Interviewer: The target is the bacterial Holliday junction resolvase RusA-like endonuclease.

Target sequence: MGHAAVLTHEIRAVIPGHPLTKGSMKCVGRRGRVAHVLLESDDSGAKARWRAFIADSTRRGWPAGQQAVKGQPLGADITFTLDRPKSHYGTGRNAGKVKAAYTAAFPVGHDTGDVDKLLRLVLDALQDGDVIPDDCAVVDTLARKRYVDATSAEPDVLGHPGVVIRLYPIEVPAP

Starting minibinder: QEIPLSEEDQEKNRELAEEYYKKAEELLEEAKGKKDYRKIRYLKNMIDYIKENPVNPFKQKYPR

A model of the two together, with the target as the first chain:
């Protein structure tokens, strides 16, 4: 027997899906604007489904014996990769290519979600999946929003929407 | 300094990747029917990634 079931490695999880849920923006009778703002009109269910999908994925795929225990300090490094708006892509022979004006763009619009709220959902999902005992165990965290980019130099930016989660133990110095 | 998963964990990851693949294919057919070209693009990229990395939903390495 090696040791108790406790997180000892850095686990990197790649979970596909759309980190942004469709919003529950209410239609207020302005038809043109309504069409563009109803992206999340049923999204209370979408957030729950995304959370449950992450939890199910971690429950099923997380390495056996690498669950964090109560009192264990953790770091979480999480990268959200978001779909690009249509306007980022060219037309004609350049269809499917990101326009030069947008190659360095960051997802700053309200429709890309707040990074802290995206992070909270993931941490809740890790708790639901029994990977962490609760999110207060995370003492260091870094969260990033990015657009899809299959050629990115950043290792956790994906060519498709999804989330990359790195969870790792924080070494506690001996007294 | 990747640490290989156990055979059991590799199999669980393979099964999960297969489920992602099947779901992505279902969504791709729906997106094609709706001519949602942005969704078509990312679903094809996701399928390609899964095909190239069949045990890569989860990996482990020595910590920082």
């Amino acid at each position: 027997m090696g040791h108790a079931a406790v997180l000892t490695h850095e686990i990197r999880a790649v979970i596909p899906g759309h980190p942004l849920t469709k919003g529950s923006m209410k239609c207020v009778g302005r038809r043109g604007r309504v069409a563009h703002v109803l992206l999340e009109s049923d999204d209370s269910g979408a957030k729950a489904r995304w959370r449950a999908f992450i939890a199910d994925s971690t429950r099923r795929g997380w390495p056996a014996g690498q669950q964090a225990v109560k009192g264990q300090p953790l770091g979480a490094d999480i990268t959200f990769t978001l779909d690009r708006p249509k306007s980022h892509y060219g037309t004609g022979r350049n269809a499917g290519k990101v326009k030069a004006a947008y190659t360095a763009a960051f997802p700053v619009g309200h429709d890309t979600g707040d990074v802290d709220k995206l992070l909270r959902l993931v941490l809740d999902a890790l708790q639901d999946g029994d990977v962490i005992p609760d999110d207060c165990a995370v003492v260091d965290t870094l969260a990033r929003k990015r657009y899809v980019d299959a050629t990115s130099a950043e290792p956790d930016v994906l060519g498709h929407p999804g989330v990359v989660i790195r969870l790792y133990p924080i070494e506690v110095p001996a007294p | 300094q990747e640490i290989p998963l156990s055979e059991e964990d590799q199999e669980k990851n393979r099964e999960l990747a297969e489920e992602y693949y099947k779901k992505a294919e279902e969504l791709l057919e729906e997106a094609k029917g709706k001519k949602d070209y942005r969704k078509i693009r990312y679903l094809k990229n996701m399928i390609d990634y899964i095909k190239e990395n069949p045990v890569n939903p989860f990996k482990q390495k020595y910590p920082r």

Designer: All structures and binding changes here come from a computational model judging predicted interfaces, not from measurement.

Interviewer: The first step swaps a residue in the binder's strand, F58L. What happens?

Designer: It underperforms badly in silico. The phenylalanine lies against target A13, S57, T58, G61 and W62, whereas leucine meets I11 and P63 in a shifted pose. Binder P57 and K59 lose their backbone hydrogen bonds to target V14 and R12, so the ring may anchor the strand.

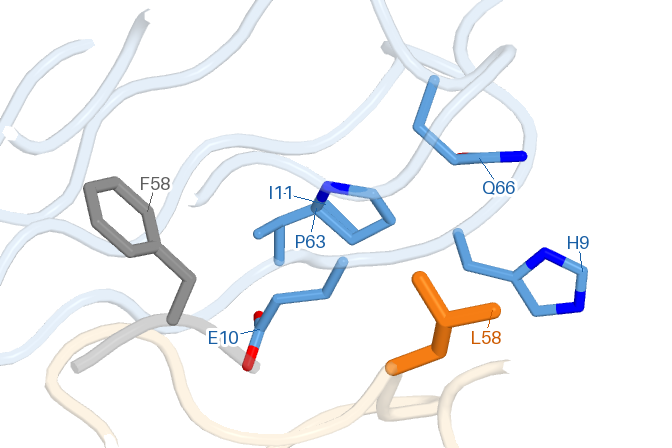
F58L near target I11 and P63, with the old binder laid onto the new pose; close-ups show old side chains gray, new ones orange and target residues blue. In every panel, a dashed line is a polar contact in that particular model; the description keeps to bonds found in a majority of the models.

Interviewer: What about N13K, in the binder's first helix?

Designer: That is far less likely to bind, by the model. The asparagine hydrogen-bonds to the backbone of target G61. With lysine the binder has no reliable placement, so I can only suggest that the longer, charged chain fits poorly.

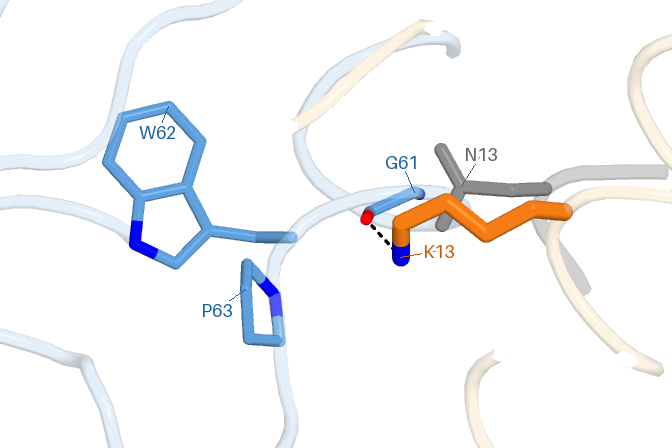
N13K beside target G61, W62 and P63.

Interviewer: And L16E+Q60F?

Designer: The pair is computed to be highly unfavorable. In the reference, binder L16 touches target S57, while binder Q60 hydrogen-bonds to target H9 and rests against P63. The variant's pose is too uncertain to read, and neither swap can be blamed separately.

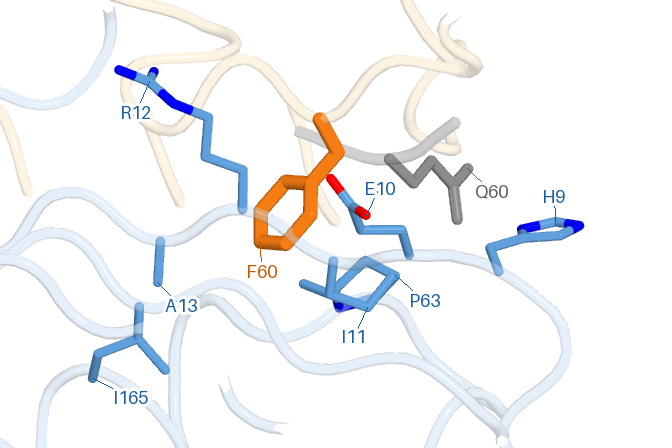
Q60F near target H9, A13 and P63, with the variant laid onto the earlier design's pose.

Interviewer: How does E19P fare?

Designer: It is expected to be a much weaker binder. This first-helix glutamate forms a salt bridge with target R60, though it also sits near the like-charged D56. Proline removes the charge and tends to break helices. Either could matter, and no dependable pose emerges to tell us.

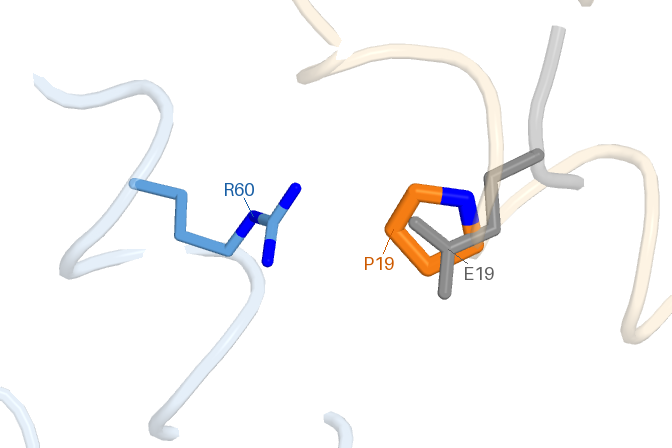
E19P beside target R60.

Interviewer: What does Y20W do next door?

Designer: It outperforms the starting design in silico and becomes the reference. Tyrosine contacts target P16 and F53 and hydrogen-bonds to S57. Tryptophan gives up that bond but lies against all of those residues. Its broader ring probably covers this largely nonpolar patch better.

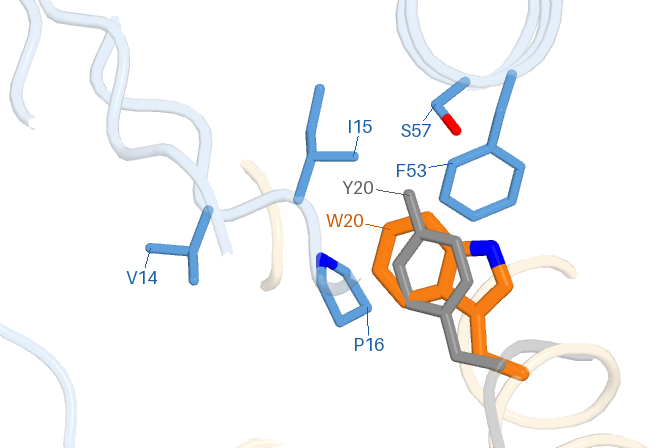
Y20W with target P16, F53 and S57.

Interviewer: With that tryptophan in place, what about F58I?

Designer: The swap is computed to be very unfavorable. Isoleucine keeps target A13 and G61 but misses S57, T58 and W62. Further along the strand, binder K61 loses its salt bridge to target E10. Like leucine, it seems unable to fill the space a flat ring occupies.

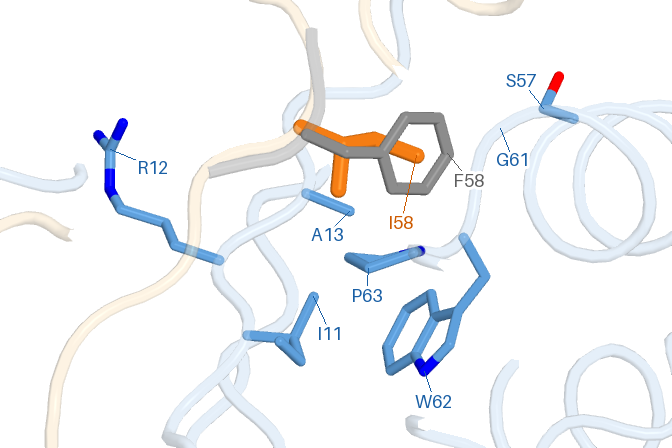
F58I among target A13, S57, G61 and W62.

Interviewer: How does K23A+K59S compare?

Designer: This design is more likely to bind, by the model, so both swaps carry forward. Binder K23, in the first helix, has no consistent partner, but alanine nestles against target V34. In the strand, serine keeps the backbone hydrogen bond to target R12, and losing lysine may ease repulsion from that arginine.

Binder K12, L27 and E30 also gain contacts with target R60, A35 and R31, respectively, while binder N13 and N45 lose hydrogen bonds and L16 leaves target S57. I can't divide the credit between the swaps.

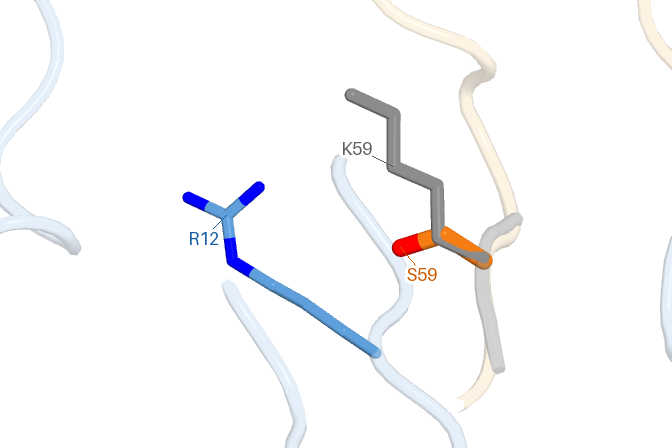
K59S beside target R12.

Interviewer: What comes of E30K+F58L?

Designer: It underperforms the reference by a wide margin in silico. Reversing the charge at binder position 30, in the first helix, removes the salt bridge with target R31, and the lysine finds no lasting partner. Leucine retains only target A13 and G61. Since F58L is already costly alone, this says little about E30K.

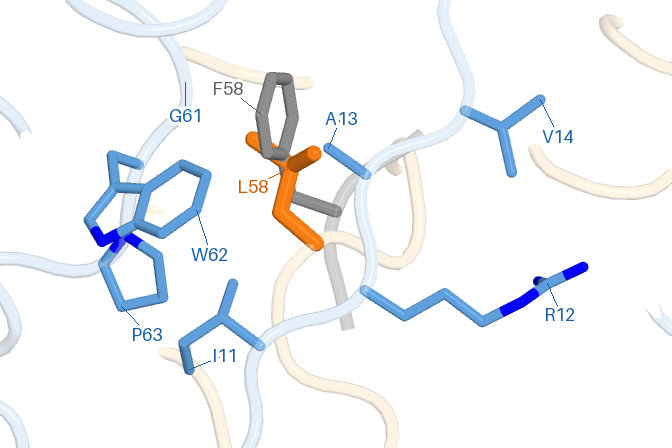
F58L near target A13, G61 and W62.

Interviewer: And Y42H, in the binder's second helix?

Designer: It is computed to be about neutral, so the reference stays. Tyrosine touches target H18 and P161. Histidine keeps P161, adds V148 and H160, and hydrogen-bonds to Y89, but binder R38 loses a salt bridge with target E40. The gains and losses may simply cancel.

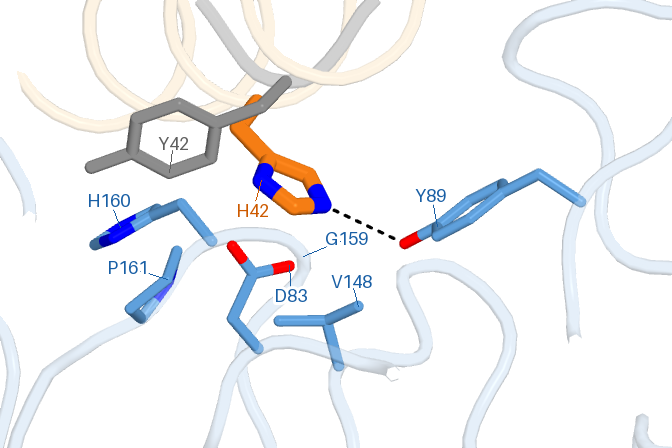
Y42H near target Y89, V148, H160 and P161, with the old binder laid onto the new pose.

Interviewer: What is the prediction for Y49L+K61Y?

Designer: A far weaker binder is expected. Binder Y49, in the second helix, covers target A150, L158, G159 and H160. Binder K61, in the strand, pairs with target E10 through both backbone and charge, despite the nearby R166. The swaps remove a ring and a charge together, and the model cannot settle on a pose, leaving the cause open.

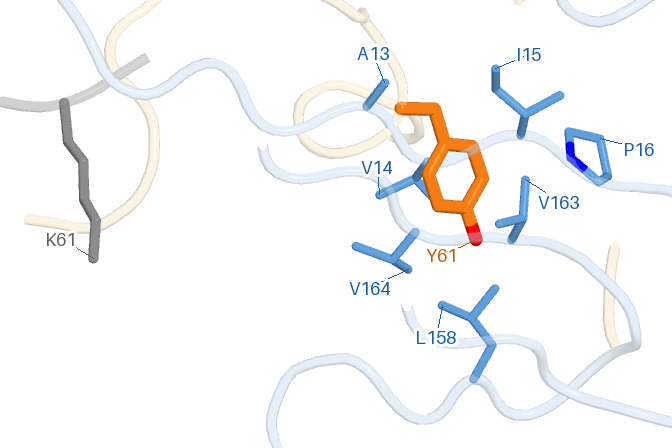
K61Y near target V14, P16 and L158, with the variant laid onto the earlier design's pose.

Interviewer: How about D9I+K12R, both in the first helix?

Designer: By the model, it is about as likely to bind as the reference, and neither swap is kept. Aspartate touches target P63 and hydrogen-bonds to the backbone of A64; isoleucine replaces that bond with nonpolar contact. Arginine leans on target R60 just as lysine does. Binder N13 regains its bond to target G61, with no net benefit.

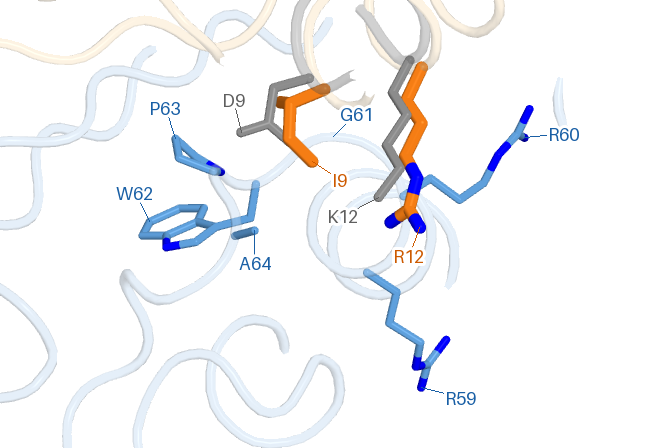
D9I+K12R near target R60, P63 and A64.

Interviewer: What does Q60F do on its own?

Designer: It is computed to be strongly unfavorable. Phenylalanine loses the glutamine's hydrogen bond to target H9, keeps P63, and reaches A13, T58, G61 and W62. That is the patch binder F58 occupies in the reference, so the new ring may compete for it. This swap could also account for the earlier L16E+Q60F result, leaving L16E unresolved.

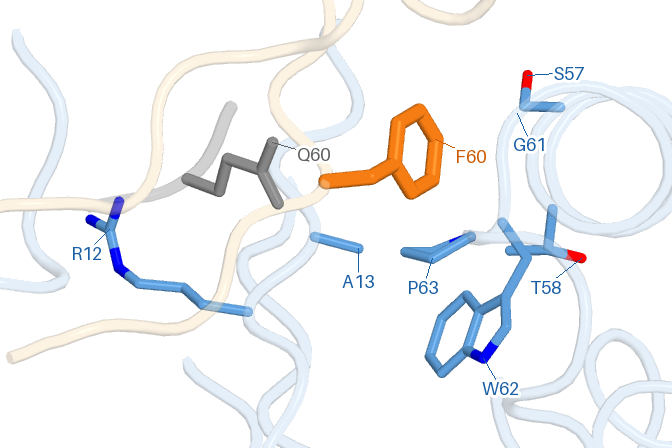
Q60F among target A13, T58, G61, W62 and P63, with the old binder laid onto the new pose.

Interviewer: And Y49I?

Designer: That makes the design much less likely to bind, by the model. No trustworthy pose remains, so there are no new contacts to examine. My inference is that a branched aliphatic chain cannot replace tyrosine's broad face against target L158 through H160, which would fit the Y49L+K61Y result too.

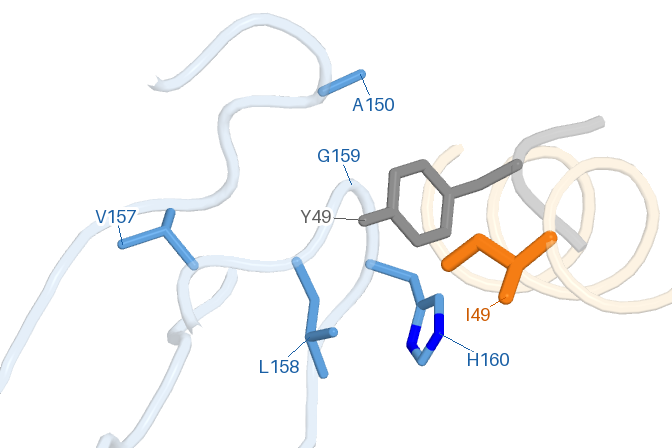
Y49I near target A150, L158, G159 and H160, with the variant laid onto the earlier design's pose.

Interviewer: What happens with P57L, in the loop just before the binder's strand?

Designer: It is expected to be a stronger binder and becomes the reference. Both residues make the same backbone hydrogen bond to target V14, so the local contacts don't explain the gain. Elsewhere, binder K12 moves from target R60 to touch G61 and hydrogen-bond with the backbone of W62. Perhaps removing proline's rigidity lets the binder settle differently.

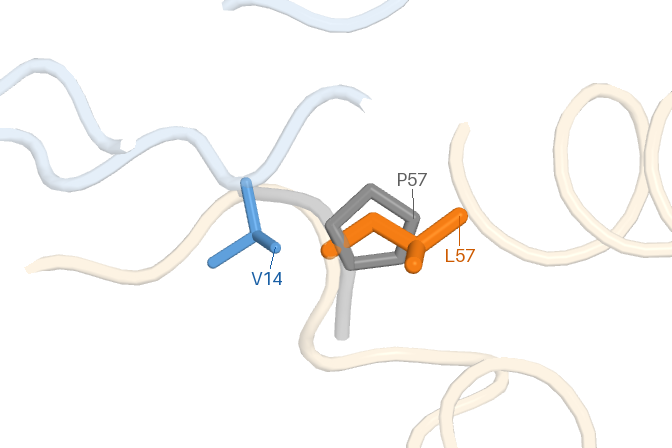
P57L beside target V14.

Interviewer: How does F58L behave next to that leucine?

Designer: It underperforms in silico again, clearly though less severely than before. The leucine at 58 leaves the phenylalanine's patch and only grazes target P63, and binder Q60 loses its hydrogen bond to target H9. The reference keeps F58.

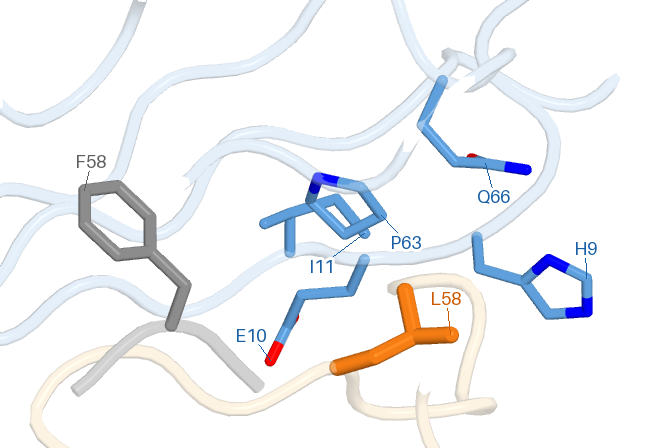
F58L near target H9, I11 and P63, with the old binder laid onto the new pose.

Interviewer: And A23W?

Designer: The model rates it less likely to bind. Alanine fits against target V34 and A35, while tryptophan keeps only V34. On the same helix, binder E19 loses contact with target V34, and binder E30 loses its salt bridge to target R31. The bulk probably holds the helix away, consistent with the long lysine making no stable contact here.

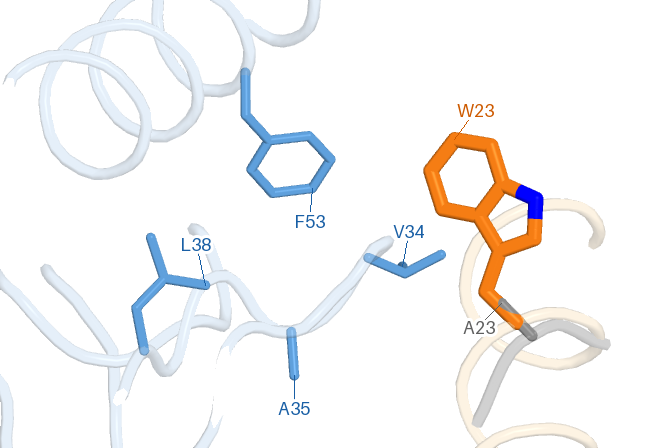
A23W near target V34, A35, L38 and F53.

Interviewer: Which design comes out best overall?

Designer: The one carrying Y20W+K23A+P57L+K59S. It is expected to be a far stronger binder than the start, and its interface is predicted with confidence.

Final sequence: QEIPLSEEDQEKNRELAEEWYKAAEELLEEAKGKKDYRKIRYLKNMIDYIKENPVNLFSQKYPR

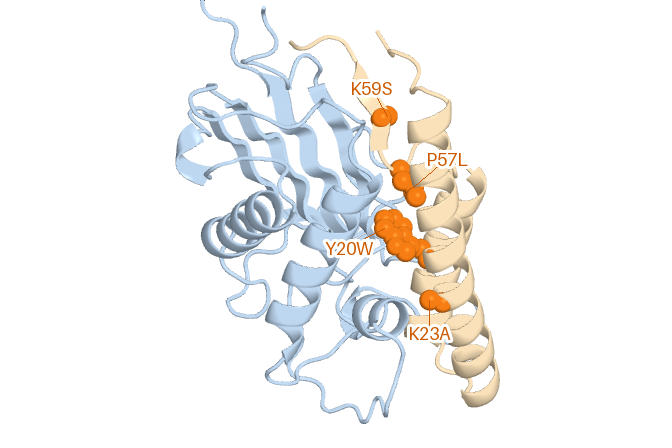
The whole final complex, with the target pale blue, the binder pale orange and side chains that differ from the start as orange spheres.

Interviewer: So what does this target want from a binder?

Designer: The predictions favor aromatic anchors: binder F58 against target A13, S57, T58, G61 and W62; binder W20 over target P16, V34, F53 and S57; and binder Y49 beside target V14 and H160. They also favor backbone pairing from binder positions 57, 59 and 61 to target V14, R12 and E10, with leucine preferred to proline at 57 and a polar Q60 facing target H9.

Binder position 23 appears to need a small side chain against target V34 and A35. Serine at 59 arrives with that alanine, so its own worth is unknown. The best design also keeps salt bridges from binder E19, E30 and K61 to target R60, R31 and E10, though no step isolates those charges cleanly. Binder positions 9, 12 and 42 tolerate the swaps tried.

On the binder, the predictions argue against leucine or isoleucine at 58, isoleucine at 49, phenylalanine at 60, tryptophan at 23, lysine at 13 and proline at 19.